Q: A tyrosine on one helix of the target, a BON domain-containing protein from Pirellulales, sits ringed by nanobody side chains.

Target: MNPSMERTGTISSNRVAEAARARLRNHPHPPIQEISCECDTEGRLVLRGRLPSYYLKQLAQTAVARLPGVEQVLNETEVVRRTV

Starting nanobody: DVQLVESGGGLVQPGGSLRLSCAASGRTSSIFAMGWFRQAPGKEREFVVAIFSNGDTDDAVSLEGRFTISRDNAKNTVYLQINSLRPEDTAVYYCASLTYNPVAVDPSKSFKEYWGQGTLVTVSS

Predicted complex (target, then binder):
């Protein structure tokens, strides 16, 4: 592995994850603001957390999918119903 | 690209019913989903219900069966039927859509969300 890719990949994945967290944290829908993410050195971004709908699950993925450095989104958020 | 106009809000008595409408115009053929959110005074906006282009409804919200979404494709309009209204249902109700972004290589990764202006539902206490 060339030194530039190894160092850049680690730094790049941290910067990608921080950019994704910022997009989620600033999202207009409050439940999406609570979604966490991690990014590996190959640009695979994993979303985790709970959302009240599949509508919001789709929107959370869209919010981060086109960020530079994101090669794939694994949407592991769980859709949970609200109870009274 | 897509415009949403809500109507049907107003003042109602507890136990009453309302039907809210959301008419879509513009690039309506690109709509993937339409849905309803609400925001009560001092509260965060919350998801209520949605319907997808294939006709499936989003079952993630359980409001005791009092909220039902339906669609009239000929009019590009979705409806929210609210039954057995309670004072806690008082809120501004917003229509929203997820619409495919035409410039995306993978449309499933690039939705744009559009919002209506909101319609106020007040349930007297």
């Amino acid at each position: 592995m060339n030194p530039s890719m190894e160092r850049t990949g680690t730094i790049s994945s941290n910067r990608v994850a921080e950019a994704a967290r910022a997009r989620l944290r600033n999202h207009p829908h409050p439940p999406i603001q609570e979604i966490s993410c991690e990014c590996d050195t190959e640009g695979r971004l994993v979303l985790r957390g709970r959302l009240p709908s599949y509508y919001l699950k789709q929107l959370a993925q869209t919010a981060v999918a086109r960020l530079p450095g994101v090669e794939q989104v694994l949407n592991e958020t769980e859709v949970v119903r609200r109870t009274v | 690209d897509v415009q949403l106009v809500e109507s049907g809000g107003g003042l109602v008595q507890p136990g009453g019913s309302l039907r809210l409408s959301c008419a879509a115009s513009g690039r309506t053929s690109s709509i993937f989903a339409m849905g309803w959110f609400r925001q009560a005074p001092g509260k965060e906006r919350e998801f209520v219900v949605a319907i997808f282009s294939n006709g499936d409804t989003d079952d993630a919200v359980s409001l005791e069966g009092r909220f039902t979404i339906s669609r009239d494709n000929a009019k590009n309009t979705v409806y929210l039927q609210i039954n057995s209204l309670r004072p806690e249902d008082t809120a501004v109700y917003y229509c929203a859509s997820l619409t495919y972004n035409p410039v995306a290589v993978d449309p499933s990764k690039s939705f744009k969300e559009y919002w209506g202006q909101g319609t106020l539902v007040t349930v007297s206490s």

What holds that tyrosine?

A: Binder A33, F37, F47, A50, L98 and E113 all lie against it. It is target Y55, numbering each chain sequentially rather than by an antibody scheme. Every structure and shift in binding here is a prediction, not a measurement.

Q: What do F32I and L98I do in the first round?

A: Predicted binding is greatly reduced, with no reliable placement. L98 in CDR3 lies against target Y55 and L59, while F32 in CDR1 grazes target Q58. Isoleucine branches nearer the backbone and may fit poorly.

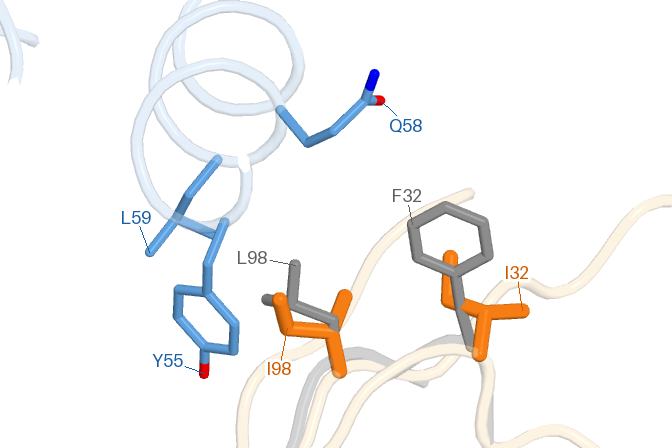
L98I and F32I on the starting pose near target Y55, Q58 and L59, with old side chains gray, new ones orange and target residues blue. These views use one predicted model apiece and draw its polar contacts as dashes; the discussion ignores those that don't recur across predictions.

Q: And F52K, V103S, S108G and S110G?

A: That design scores far below the start and docks uncertainly. Lysine replaces a CDR2 ring resting on target Y54. The other positions, in CDR3, make little contact, though glycines could loosen that loop.

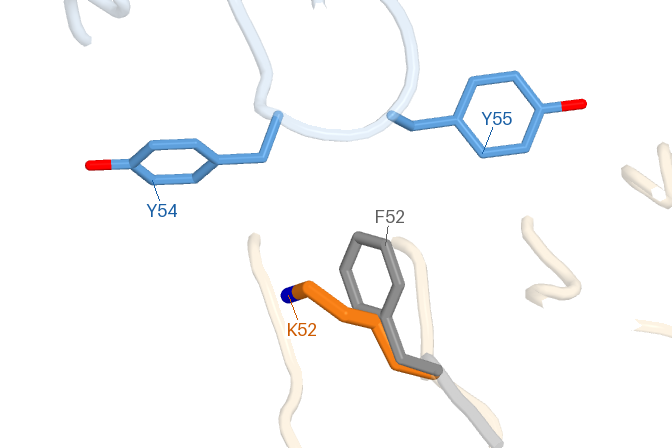
F52K overlaid beside target Y54 and Y55.

Q: What about A104W with F111N?

A: It is predicted to bind more weakly, without a clear pose. In CDR3, A104 only brushes target R66, but F111 covers target Q58 and T62. Small, polar asparagine probably cannot replace that packing.

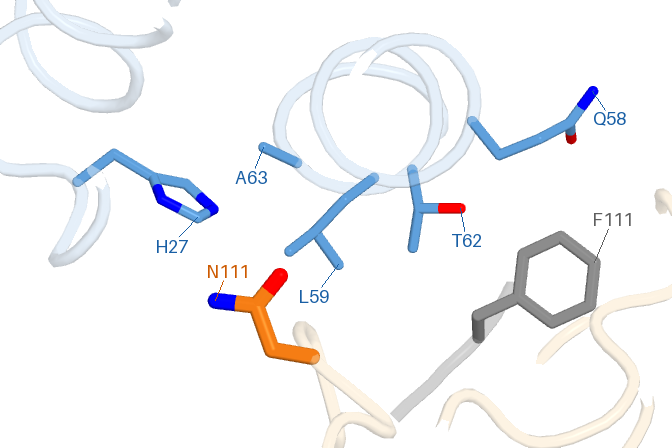
F111N overlaid near target Q58, L59 and T62.

Q: How do S97T and E113D fare?

A: Predicted binding falls sharply, and the pose is unresolved. In CDR3, S97 skims target Y55, while E113 hydrogen-bonds to target H29 and Y55. Aspartate keeps the charge but may be too short to reach.

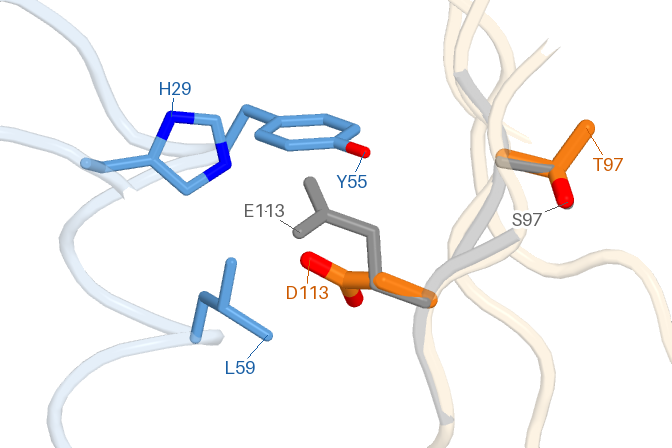
E113D and S97T overlaid near target H29, Y55 and L59.

Q: And F52E with S110G?

A: They score far below the start, with no dependable pose. A charge replaces the ring against target Y54, and glycine replaces a serine grazing target T62 and R66. Lost packing or added flexibility could be responsible.

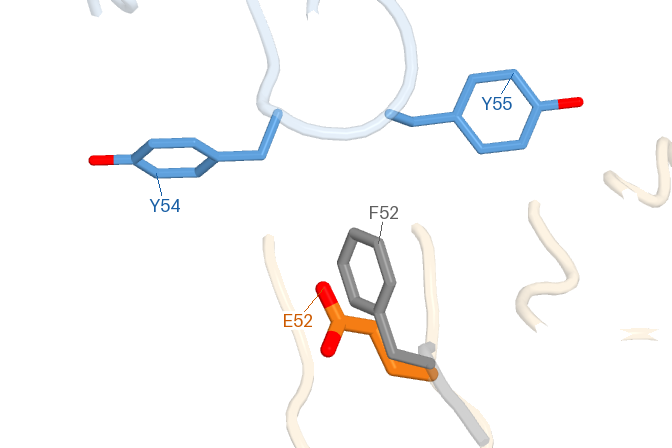
F52E overlaid beside target Y54 and Y55.

Q: What comes of D58E and S108T?

A: This design is predicted to bind much more tightly and becomes the current lead. Like the aspartate, E58 in CDR2 rests on target S53 and Y54 and hydrogen-bonds to the backbone of Y54 and Y55. Binder 108 shifts its light touch from target T62 to Q61 and A65, and framework V61 gains packing on target R81. The longer acid may let the binder settle better, though neither change is isolated.

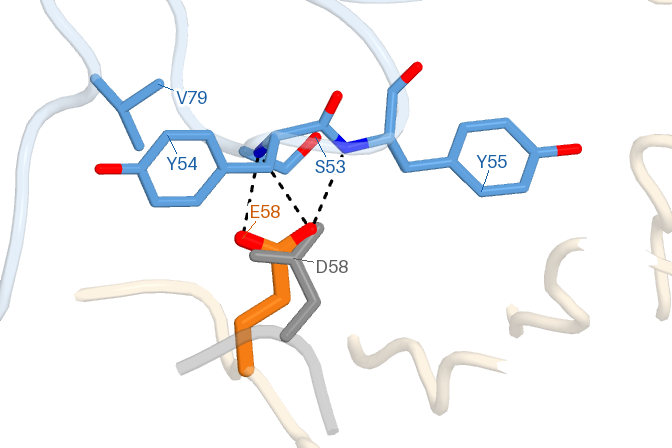
D58E with target S53, Y54, Y55 and V79.

Q: What about F52M, T99V, V103L and S110T?

A: Predicted binding is improved, and all four carry forward. Binder F52 lies against target Y54 and Y55 going into this round; M52, still nonpolar, keeps Y55. T110 now packs against target T62 and R66, perhaps through its added methyl, and binder F32 settles onto target Q58. Elsewhere in CDR3, L103 just reaches target R66, and position 99 still lacks a lasting contact.

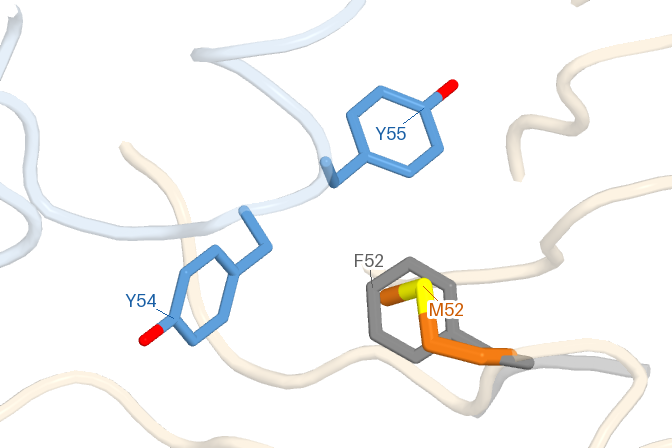
F52M with target Y54 and Y55.

Q: And Y100P with V105S?

A: The pair scores above the current lead and is kept. Neither CDR3 position touches the target steadily, before or after. Yet binder T108 gains a hydrogen bond to the target V73 backbone, T110 gains one to target R66, and L98 reaches target Q58. The effect seems indirect, perhaps with proline shaping the loop.

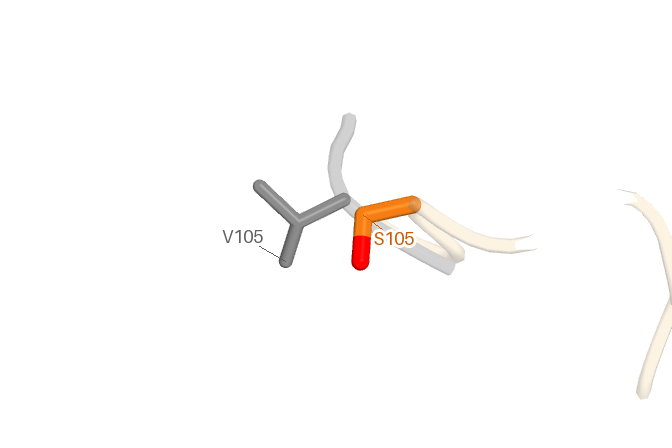
V105S, with no target residue close enough to draw.

Q: What happens with L98Y and E113D?

A: Predicted binding is greatly reduced, and no pose is trustworthy. Tyrosine may crowd the space leucine fills against target Y55, Q58 and L59, while the shorter acid again risks the bonds to target H29 and Y55.

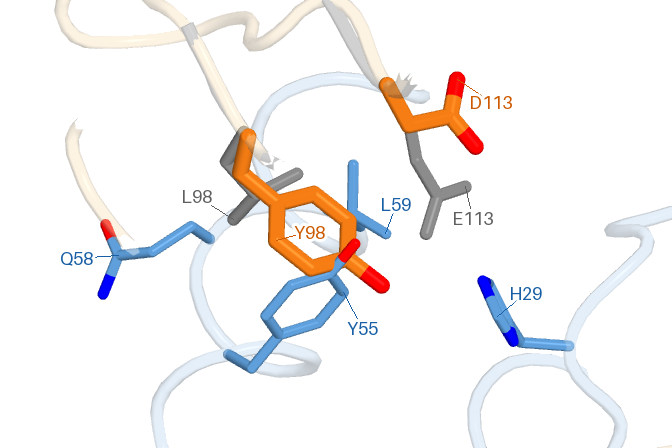
L98Y and E113D overlaid near target H29, Y55, Q58 and L59.

Q: And L98W with F111Q?

A: The variant scores far below the current lead and docks differently. W98 meets target Y54 instead of Y55, Q58 and L59, and binder 111 leaves target Q58 and T62 for E78 and V79. Added bulk at one position and a lost ring at the other may dislodge CDR3.

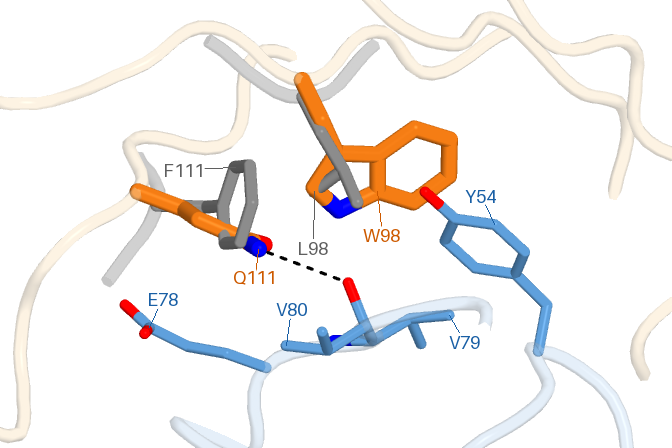
F111Q and L98W near target Y54, E78 and V79, with the old binder laid onto the new pose.

Q: How about E58P and D106T?

A: Much weaker binding is predicted, with uncertain placement. Proline lacks the carboxylate that bonds to the target Y54 and Y55 backbone, and may distort CDR2. D106 in CDR3 only brushes target A65.

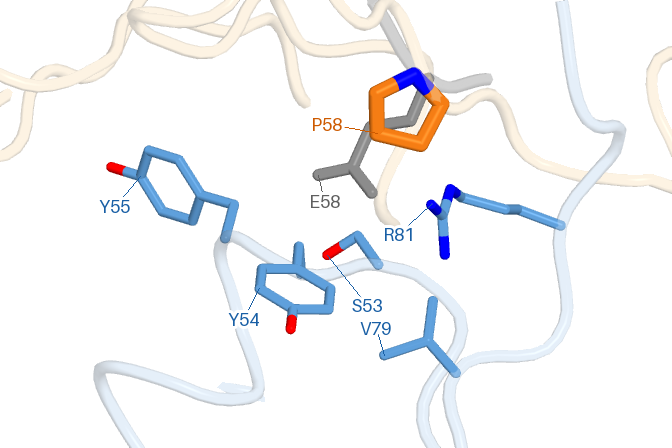
E58P overlaid near target S53, Y54 and Y55.

Q: What do E58Q, L98V, P107V and E113D give?

A: A large drop in predicted binding, and no settled pose. Glutamine keeps the length of E58 without its charge, while V98 and D113 shorten side chains against target Y55 and L59. Any could matter. P107 in CDR3 hardly meets target E71 but may stiffen the loop.

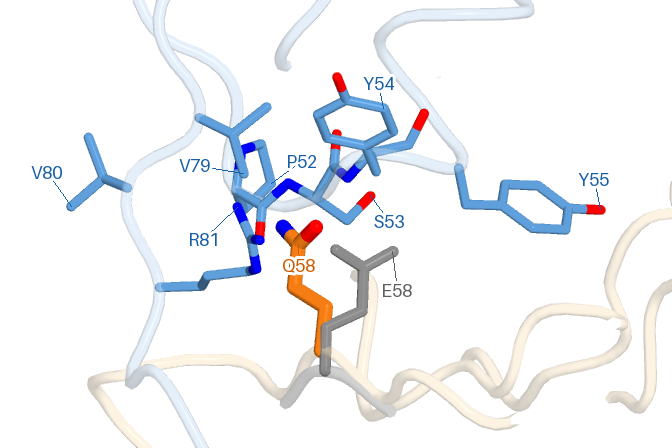
E58Q overlaid near target S53, Y54 and Y55.

Q: And the round with E58Y and A96W?

A: It scores far below the current lead, with no convincing placement. A ring replaces the acid bonded to the target backbone, and tryptophan may not fit at the base of CDR3, where A96 grazes target Y55.

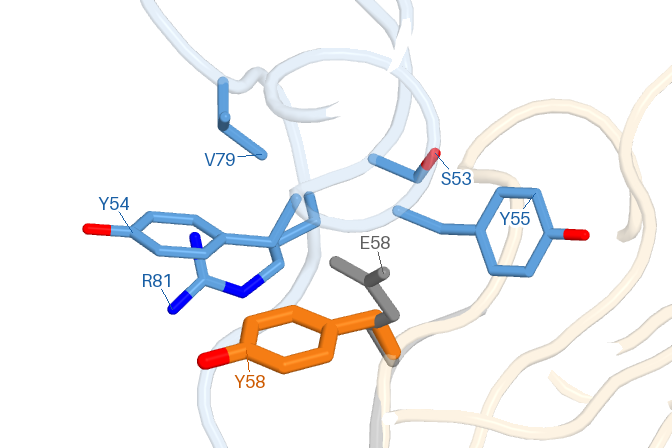
E58Y overlaid near target S53, Y54 and Y55.

Q: What about T57L, E58G, L98I and E113Y?

A: Predicted binding is far weaker and the pose unclear. T57 in CDR2 has no lasting contact, but the other positions all engage target Y55. Removing both acids probably disrupts the hydrogen bonds around it.

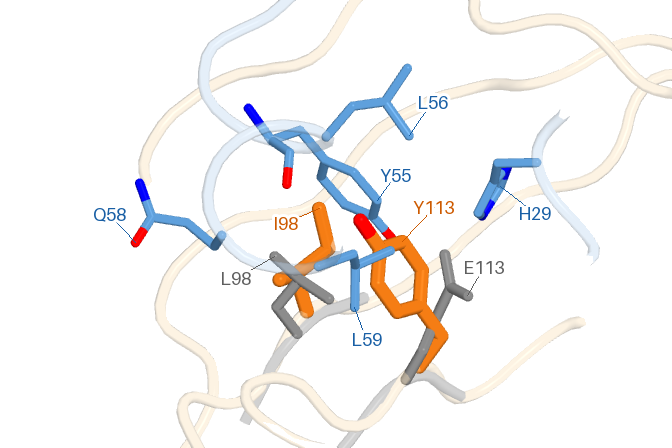
E113Y and L98I overlaid near target H29, Y55 and L59.

Q: How do G35P and E58T do?

A: They score far below the current lead and dock unreliably. Threonine, short and neutral, may miss the target Y54 and Y55 backbone. G35 at the end of CDR1 skims target Y55, and proline could strain its strand.

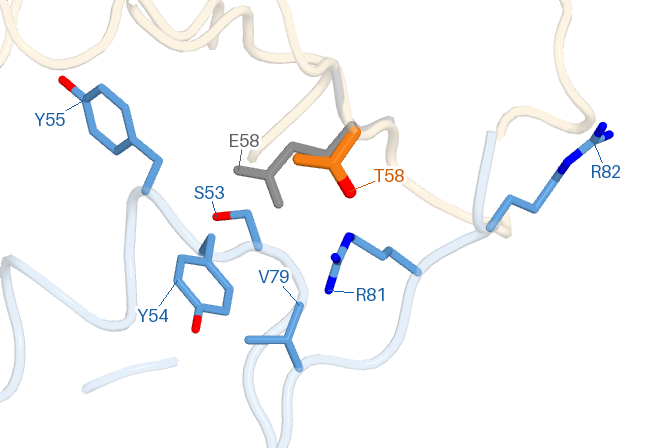
E58T overlaid near target S53, Y54 and Y55.

Q: And A50G with L98M?

A: Predicted binding is greatly reduced. M98 keeps leucine's contacts with target Y55, Q58 and L59, but G50 in CDR2 loses alanine's with Y55. Binder M52 also leaves target Y55, F32 leaves target Q58, and T108 loses its bond to target V73. A missing methyl or a longer methionine could be unsettling the interface.

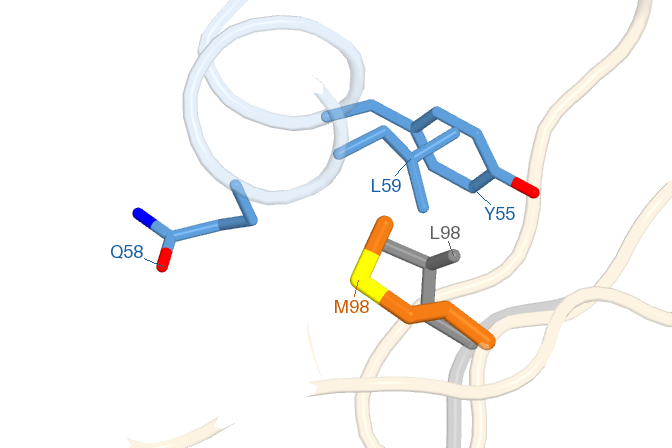
L98M with target Y55, Q58 and L59.

Q: Which design comes out best?

A: The round eight design, carrying F52M, D58E, T99V, Y100P, V103L, V105S, S108T and S110T. It is predicted to bind much more tightly than the start, with a confidently modelled interface.

Final nanobody: DVQLVESGGGLVQPGGSLRLSCAASGRTSSIFAMGWFRQAPGKEREFVVAIMSNGDTEDAVSLEGRFTISRDNAKNTVYLQINSLRPEDTAVYYCASLVPNPLASDPTKTFKEYWGQGTLVTVSS

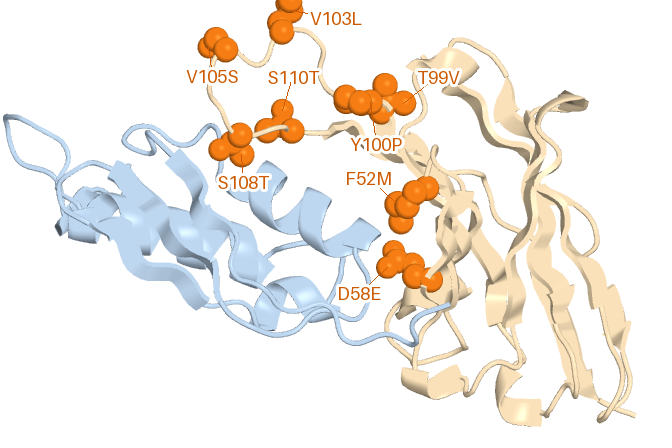
The final complex, with the target pale blue, the binder pale orange and changed side chains as orange spheres.

Q: What does this target want from a binder?

A: The predictions favor nonpolar packing around target Y55, from binder A33, F37, A50, M52 and L98. They favor glutamate at binder 58, bonding to the target Y54 and Y55 backbone, and at 113, bonding to target H29 and Y55. Binder F32 and F111 lay rings against target Q58, while threonines at 108 and 110 combine packing with hydrogen bonds to target V73 and R66. Framework E44, F47, V61 and W115 complete the rim.

They disfavor designs with a charge at binder 52, no acid at 58, a small polar residue at 111, or replacements for L98 or E113. Every change comes with others, so each single-position lesson remains an inference.